# An antibody against a ribonuclease P protein

The surface this antibody Fv covers is a patch of strands, loops and helices where lysines and arginines mingle with hydrophobic side chains. It belongs to the ribonuclease P protein component from Magnetococcales. All structures and binding effects here are model predictions, so experiments might show something different.

Target: MQRDASFPRSSRILDGAEFKLVTSSGRKLGGRFFLLFARQVPLERSRLGITVSRKVGNAVVRNRIKRHLREFFRRQRPLLQRGYDWVVIARPQAGGAVAAGLQQDLVKLFAGFVHRD

Starting Fv: VH: EVQLVESGPALVKPTQTLTLTCSFSGFSLSTDSNEISWIRQPPGKALEWLALIDISDYINYITYSSSLKTRLTISKDTSKSQVVLTMTNMDPVDTATYYCARRYNGPYEFFQGFDLWGRGTLVTVSS VL: QPVLTQPPSASGTPGQRVTISCSGSSSIIRRSDISWYQQVPGTAPKLLIYGNNKRPSGVPDRFSGSKSATSASLAISGLQSEDEADYYCAASNGRRGNGEVFGGGTKLTVL

Here is the predicted structure of the unmutated complex.
């Protein structure tokens, strides 16, 4: 039910060339359900690109995972270091995961980018 | 069980194109994050990284050495468990032992290093 | 012009502690994870250290790594004759065609 209307387009990576820049030059972390690429940028901004391959599931499943990622990033953005472009790629096994498992994986993946108070 | 084996010609003439194959086995392509790199070593000289490809079946992530990228193409065929490197316009200075090596990205860690190497294949470029 | 600089040689006697340095600019060393490889002549390299100071399973704890702002070090304590090999540092930060950058290597002789 909940939508991602509070996740503005300025916080999303929408351009294919920008996606490739993050995945080719960013640092890669592997999780249980997701891969995270993190590219430091000179501007004080944070953007998120999302890829959910068709191997993850049908459109309903893929949209559920995308929505979960956008909600996670919206809630975590104030806690994260600024000046990064992130790309998150859902692995095929994410399609069968419960929300708590997805959440735990994302918390662990982003742990190194959290501000200390 | 987990193996990498390089194959390709031992001798190549200058200007020819080199094609090398890395055969891999014992990897989980759907649940693990594995990357295969090609790395070369001229006789008596240092290691030089050439290219990297993620061998999973759900992404196509490739990176090339910036100094050699116009000469290099890396690809994969996951149904054959192979990674292929092509290098154009070979020159005697490209004479080296060519290795394929795996980088396993373990959970929640940056870079695990190249934890598995093939034995290497010597390629001589001579007329 | 090498991005990572290592001494070309090092030596020690059995039982000693030796260190091998790997230096570079602060921007490279600070932003990279450093790994170390051992290469016995005629064989493929073997990973000794990753993530600056972590050992893979099966590597003895007498091998250790550390990193500062402009350099990284591999330390070998309790030196043994089989440690005679070439040692390479490598840096990876995933930026622009630098999937991995290797140092020039250090030949360690066990006297």
């Amino acid at each position: 039910m909940q939508r991602d209307a509070s996740f503005p387009r300025s916080s999303r990576i929408l351009d294919g060339a920008e996606f490739k820049l993050v995945t080719s030059s960013g640092r890669k972390l592997g999780g249980r359900f997701f891969l995270l690429f993190a590219r430091q940028v000179p501007l004080e901004r944070s953007r998120l690109g999302i890829t959910v391959s068709r191997k993850v599931g049908n459109a309903v499943v893929r949209n559920r995972i995308k929505r979960h990622l956008r909600e996670f990033f919206r809630r975590q953005r104030p806690l994260l270091q600024r000046g990064y472009d992130w790309v998150v790629i859902a692995r095929p096994q994410a399609g069968g995961a419960v929300a708590a498992g997805l959440q735990q994986d994302l918390v662990k993946l982003f742990a190194g980018f959290v501000h200390r108070d | 069980e987990v193996q990498l084996v390089e194959s390709g010609p031992a001798l190549v003439k200058p200007t020819q194109t080199l094609t090398l194959t890395c055969s891999f086995s014992g990897f989980s392509l759907s649940t693990d994050s594995n990357e295969i790199s090609w790395i070369r070593q001229p006789p008596g000289k240092a290691l030089e990284w050439l290219a990297l490809i993620d061998i999973s079946d759900y992404i196509n992530y490739i990176t090339y050495s910036s100094s050699l990228k116009t000469r290099l193409t890396i690809s994969k065929d996951t149904s054959k468990s192979q990674v292929v490197l092509t290098m154009t316009n070979m020159d005697p200075v490209d004479t080296a032992t060519y290795y394929c090596a795996r980088r396993y990205n373990g959970p929640y860690e940056f870079f695990q290093g190249f934890d598995l190497w093939g034995r290497g294949t010597l390629v001589t470029v001579s007329s | 012009q090498p991005v990572l600089t290592q001494p070309p040689s090092a030596s020690g006697t059995p039982g000693q502690r030796v260190t091998i340095s790997c230096s570079g600019s602060s921007s490279i060393i600070r932003r990279s994870d450093i790994s170390w490889y051992q290469q016995v002549p005629g064989t493929a390299p073997k990973l000794l250290i990753y993530g600056n100071n972590k050992r893979p399973s099966g590597v003895p704890d007498r091998f250790s790594g550390s990193k500062s702002a402009t350099s990284a070090s591999l330390a070998i304590s309790g030196l043994q004759s089989e440690d005679e090999a070439d040692y390479y540092c490598a840096a990876s930060n995933g930026r622009r065609g630098n999937g991995e950058v290797f140092g020039g290597g250090t030949k360690l002789t066990v006297l």

Binder residues always carry HC (heavy chain) or LC (light chain), and unlabelled residues are the target's. Numbering is sequential along each chain. Each variant is built on the running best and compared with it.

## The Lys28 contact

What does HC Ser33Gly + HC Glu35Tyr do?

Prediction: computed binding goes down. In the starting design, HC Ser33 hydrogen-bonds to Lys28 and HC Glu35 forms a salt bridge with it. The variant has no reliable pose, but removing both a hydroxyl and a negative charge probably leaves the lysine less well paired.

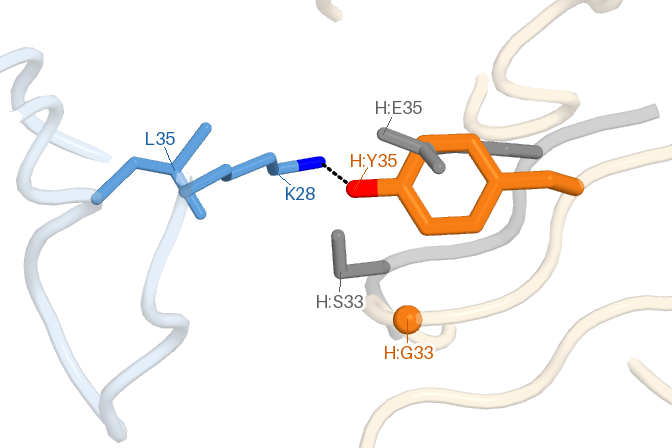
HC Ser33Gly + HC Glu35Tyr near Lys28 and Leu35, with old side chains gray, new ones orange and target residues blue. The close-ups each come from a single predicted structure, whose polar contacts are dashed; the text goes by what most predictions agree on, which may be fewer bonds.

## Around Leu35, Ile89 and Arg91

How does HC Tyr58Met + LC Arg31Tyr fare?

Prediction: the pair is predicted to weaken binding. HC Tyr58 rests against Leu35, Lys55, Arg91 and Pro92 and hydrogen-bonds to Arg91, while LC Arg31 only grazes Arg27. The new pose is uncertain. Methionine has neither ring nor hydroxyl, which may explain the loss.

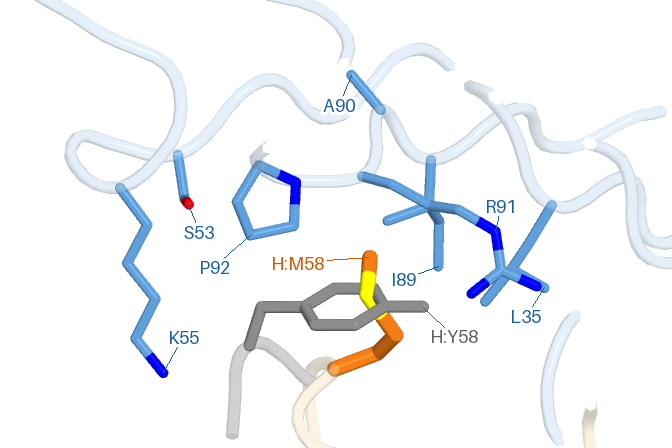
HC Tyr58Met among Leu35, Lys55, Arg91 and Pro92.

What about HC Ile59Phe + LC Arg96Pro?

Prediction: predicted affinity is much lower. HC Ile59 sits against Ile89, and LC Arg96 brushes Leu21, Ser24 and Ser25. Phenylalanine could crowd the first site, or proline could distort the light-chain loop. Without a dependable pose, neither idea can be checked.

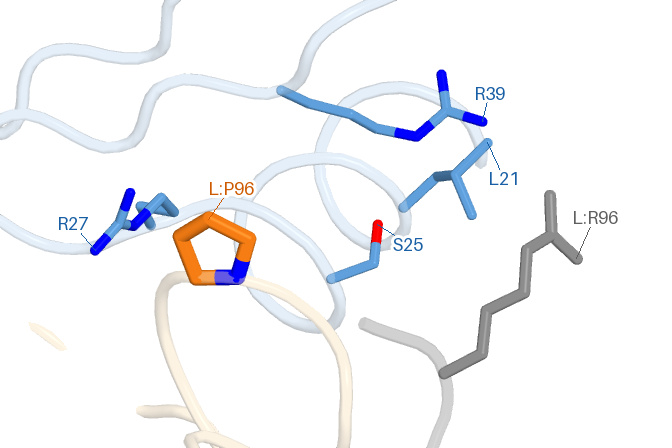
LC Arg96Pro near Leu21, Ser25 and Arg27, with the variant laid onto the earlier pose.

What happens with HC Tyr58His + HC Phe110Tyr + HC Phe111Leu?

Prediction: computed binding drops sharply, and the model cannot place the variant with confidence. Histidine shortens the reach of HC Tyr58. HC Phe110 lies against Arg27, Leu29 and Phe113, where an added hydroxyl may fit poorly. HC Phe111 has no lasting target contact to lose.

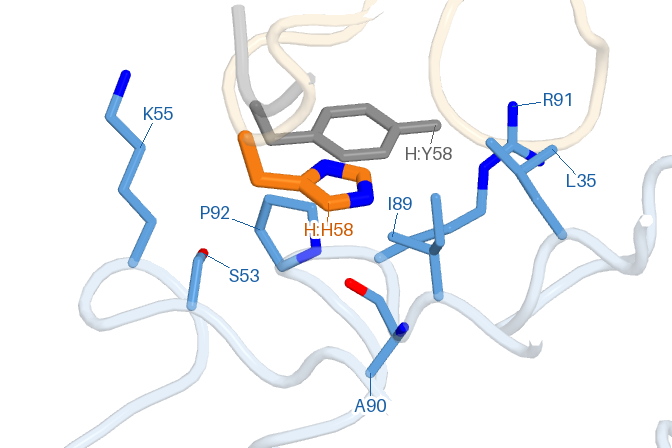
HC Tyr58His beside Leu35, Lys55, Ile89 and Arg91.

And HC Thr31His + HC Tyr58Gln + HC Ile59Leu?

Prediction: this variant is predicted to bind more weakly. HC Thr31 bonds to Arg91 through its backbone, which histidine could in principle preserve. Glutamine gives up the ring of HC Tyr58, and leucine reshapes the side chain facing Ile89. No clear pose shows which matters.

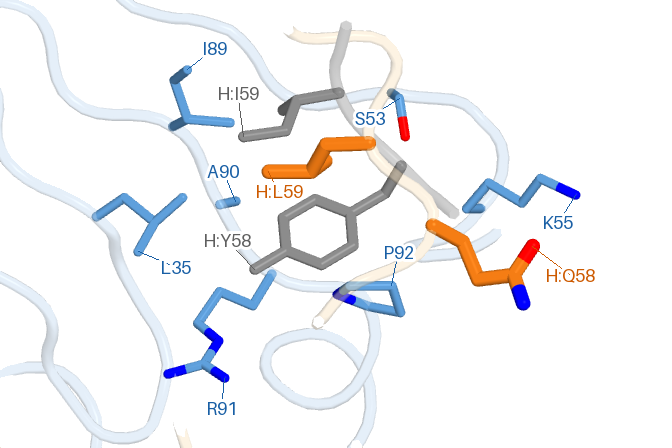
HC Tyr58Gln + HC Ile59Leu near Leu35, Ile89, Arg91 and Pro92.

How does HC Tyr58Gln + LC Arg95Lys compare?

Prediction: predicted binding is reduced, again with an unresolved pose. LC Arg95 only skims Ser25 and Gln40, and lysine keeps its charge. The likelier cause is glutamine, which can hydrogen-bond but lacks tyrosine's broad packing face.

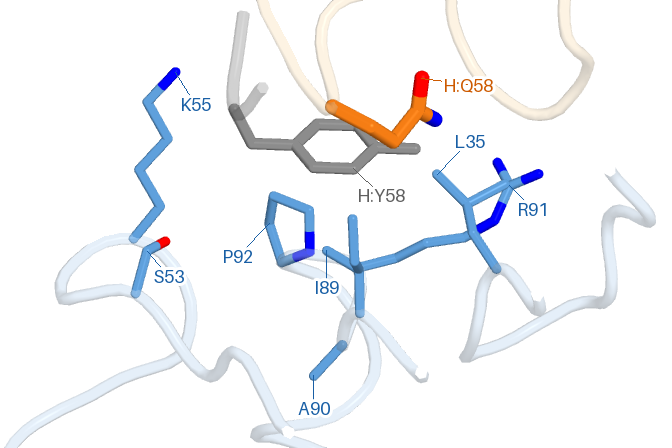
HC Tyr58Gln facing Leu35, Lys55, Arg91 and Pro92.

## The HC CDR3 loop and its neighbors

What comes of HC Thr31Trp + HC Asp32Gln + HC Tyr108Arg?

Prediction: predicted affinity falls a long way, with no trustworthy pose. HC Thr31 and HC Asp32 both bond to Arg91 through their backbones. HC Tyr108 pairs backbones with Gly30, hydrogen-bonds to Asp105 and lies against Gly31, Lys108 and Leu109. Arginine may fill that site poorly, and the edits together add positive charge against a basic surface.

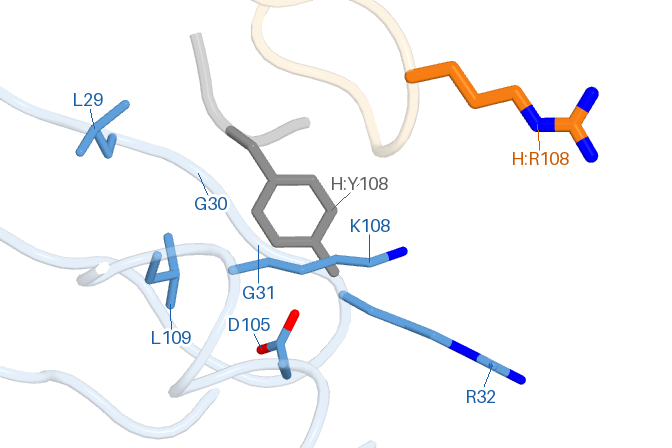
HC Tyr108Arg near Gly30, Asp105, Lys108 and Leu109, with the variant laid onto the earlier pose.

What does HC Phe111Glu + HC Gly113Tyr change?

Prediction: computed binding goes up by a large margin, making this the running best. Neither original residue holds a steady target contact. Afterward, HC Glu111 only grazes Arg27 and HC Tyr113 still makes no stable contact, so direct contacts do not explain the gain. Negative charge may suit this surface, or the loop may settle differently.

The pose does shift. HC Asn105 takes over the Gly30 backbone pairing from HC Tyr108, HC Leu29 bonds to Arg91 through its backbone, and HC Ile59 reaches Leu35. HC Ser33 lets go of Lys28, and HC Tyr61 leaves Thr23.

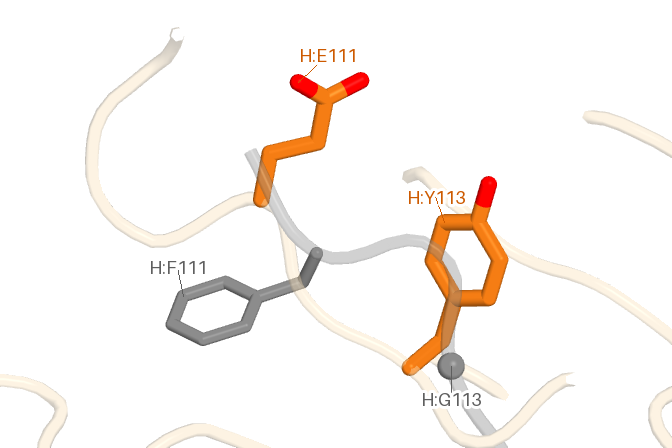
HC Phe111Glu + HC Gly113Tyr, with the old binder laid onto the new pose and no target residue close enough to draw.

How about HC Phe110Trp + LC Gly94Thr?

Prediction: these edits are predicted to weaken binding. In the current pose HC Phe110 merely brushes Arg27, and the larger tryptophan does no more. LC Thr94 lightly touches Ser25 through Lys28, where glycine made no steady contact. The HC Leu29 bond to Arg91 disappears, so the extra bulk may unsettle the fit.

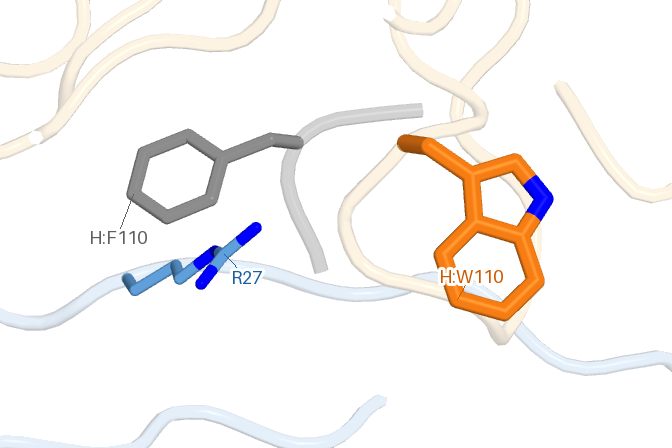
HC Phe110Trp next to Arg27.

Where does HC Glu35Tyr + HC Asn105Gln + HC Glu109Ser lead?

Prediction: predicted binding is greatly reduced, and the antibody adopts a different pose. HC Tyr35 lies against Lys108, with the Lys28 salt bridge gone. HC Gln105 meets Gln104 and Val107, whereas asparagine bonded to the backbones of Lys28 and Gly30. HC Ser109 grazes Val107 instead of the Arg27 region. Removing two acidic side chains plausibly loosens the original register.

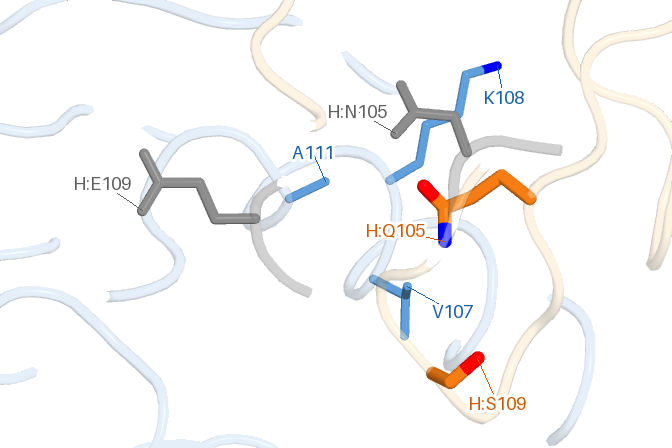
HC Asn105Gln + HC Glu109Ser near Val107, Lys108 and Ala111, with the old binder laid onto the new pose.

## From Lys55 across to Ser25

What is the effect of HC Asp57Gly + LC Arg95Gly + LC Arg96Gly?

Prediction: predicted affinity is lower. HC Asp57 packs and forms a salt bridge with Lys55, which glycine only brushes. The two light-chain positions make little or no contact before or after. The pose shifts, adding an HC Tyr61 hydrogen bond to Lys28 but breaking that lysine's salt bridge with HC Asp54. Lost charge pairing and floppier loops are both possible causes.

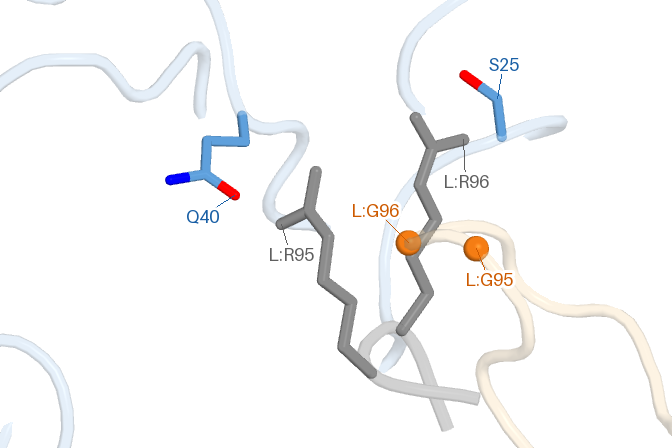
LC Arg95Gly + LC Arg96Gly near Ser25 and Gln40.

How does HC Ile59Leu + HC Tyr61Leu + HC Tyr108Ile do?

Prediction: the variant is predicted to bind far more weakly. HC Leu59 keeps Ile89 but loses Leu35, HC Leu61 keeps Phe37 but loses Lys28, and HC Ile108 still meets Lys108. HC Tyr58 also comes away from Ile89. The thinner packing suggests that shape matters here as well as hydrophobicity.

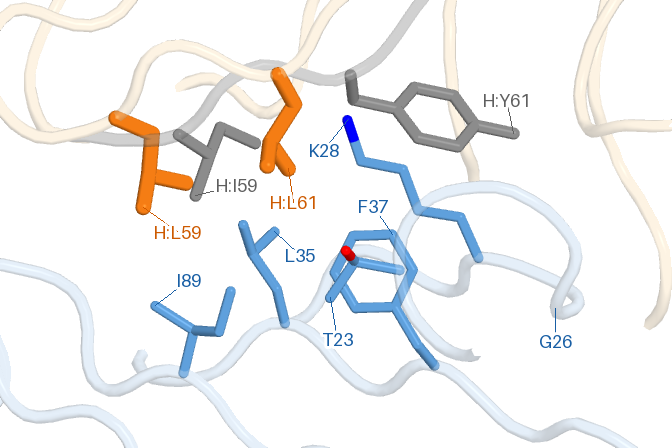
HC Ile59Leu + HC Tyr61Leu among Lys28, Leu35, Phe37 and Ile89.

## The stretch from Arg27 to Gly31

What follows from HC Glu35Tyr + HC Phe110Trp?

Prediction: computed binding goes down steeply, and no convincing pose emerges. HC Phe110 only skims Arg27, while HC Glu35 holds a salt bridge to Lys28 that neutral tyrosine cannot form. Every variant with HC Glu35Tyr has lost predicted affinity, though none tests it alone.

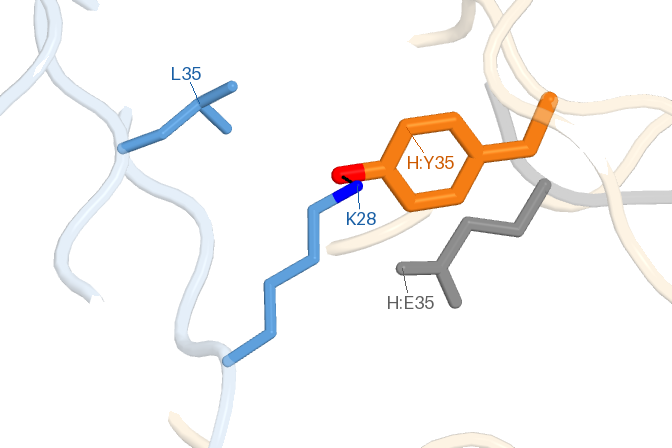
HC Glu35Tyr beside Lys28 and Leu35.

What does HC Asn105Gln + HC Pro107Ile + LC Asn98Gln bring?

Prediction: predicted binding is improved, and this becomes the running best. HC Gln105 keeps the hydrogen bond to the Lys28 backbone, while the Gly30 pairing returns to HC Tyr108. HC Ile107 rests on Gly31, where proline touched Lys108 and Leu109. LC Gln98 gives up asparagine's faint contacts.

In the shifted pose HC Tyr58 regains Leu35, while HC Asp54 loses its Lys28 salt bridge and HC Ile59 leaves Ile89. Replacing proline may help the loop lie along the target. HC Asn105Gln also appeared in a variant with much lower predicted affinity, so context seems to matter.

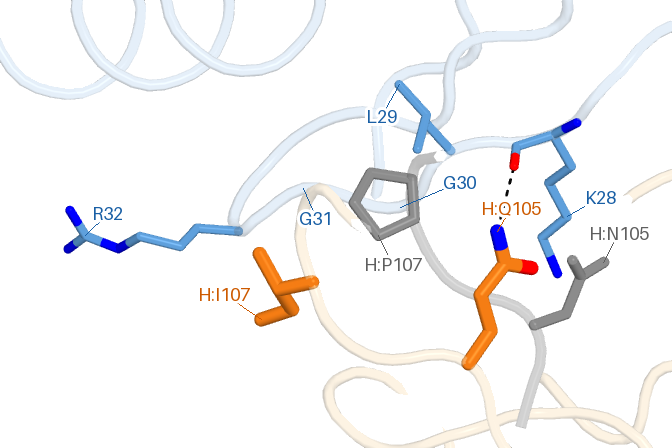
HC Asn105Gln + HC Pro107Ile along Lys28, Gly30 and Gly31, with the old binder laid onto the new pose.

## The interface as a whole

That last variant is the overall best, with a confidently modelled interface and much higher predicted affinity than the start. It carries HC Asn105Gln + HC Pro107Ile + HC Phe111Glu + HC Gly113Tyr + LC Asn98Gln.

Final Fv: VH: EVQLVESGPALVKPTQTLTLTCSFSGFSLSTDSNEISWIRQPPGKALEWLALIDISDYINYITYSSSLKTRLTISKDTSKSQVVLTMTNMDPVDTATYYCARRYQGIYEFEQYFDLWGRGTLVTVSS VL: QPVLTQPPSASGTPGQRVTISCSGSSSIIRRSDISWYQQVPGTAPKLLIYGNNKRPSGVPDRFSGSKSATSASLAISGLQSEDEADYYCAASNGRRGQGEVFGGGTKLTVL

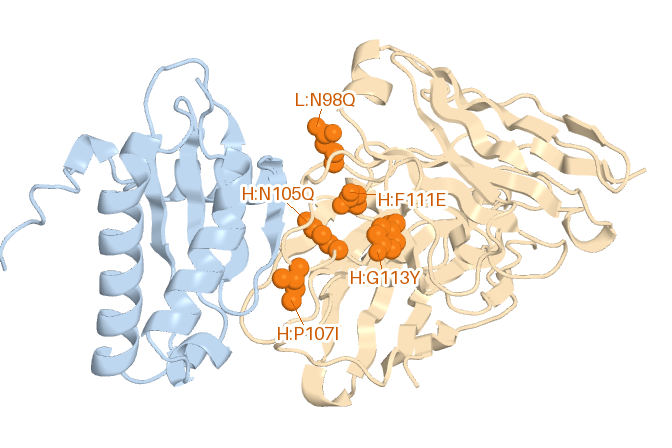
The final complex, with the target pale blue, the binder pale orange and side chains that differ from the start as orange spheres.

Because edits always came in groups, preferences at single positions are inferences. The predictions favor an acidic HC Glu35 against Lys28, and keeping HC Asp57 beside Lys55. They favor aromatic rings with hydroxyls at two sites: HC Tyr58 over Leu35, Ile89, Arg91 and Pro92, and HC Tyr108 beside Asp105, Lys108 and Leu109. Hydrophobic HC Ile59 covers Leu35, and HC Phe110 covers Arg27, Leu29 and Phe113.

Backbone hydrogen bonds complete the modelled interface, including HC Tyr108 to Gly30, LC Gly94 to Lys28 and LC Gly97 to Ser24. The predictions argue against removing acidic partners of the target's lysines, replacing the interface tyrosines, or enlarging HC Phe110. They favor keeping those anchors while varying the HC CDR3 residues around them.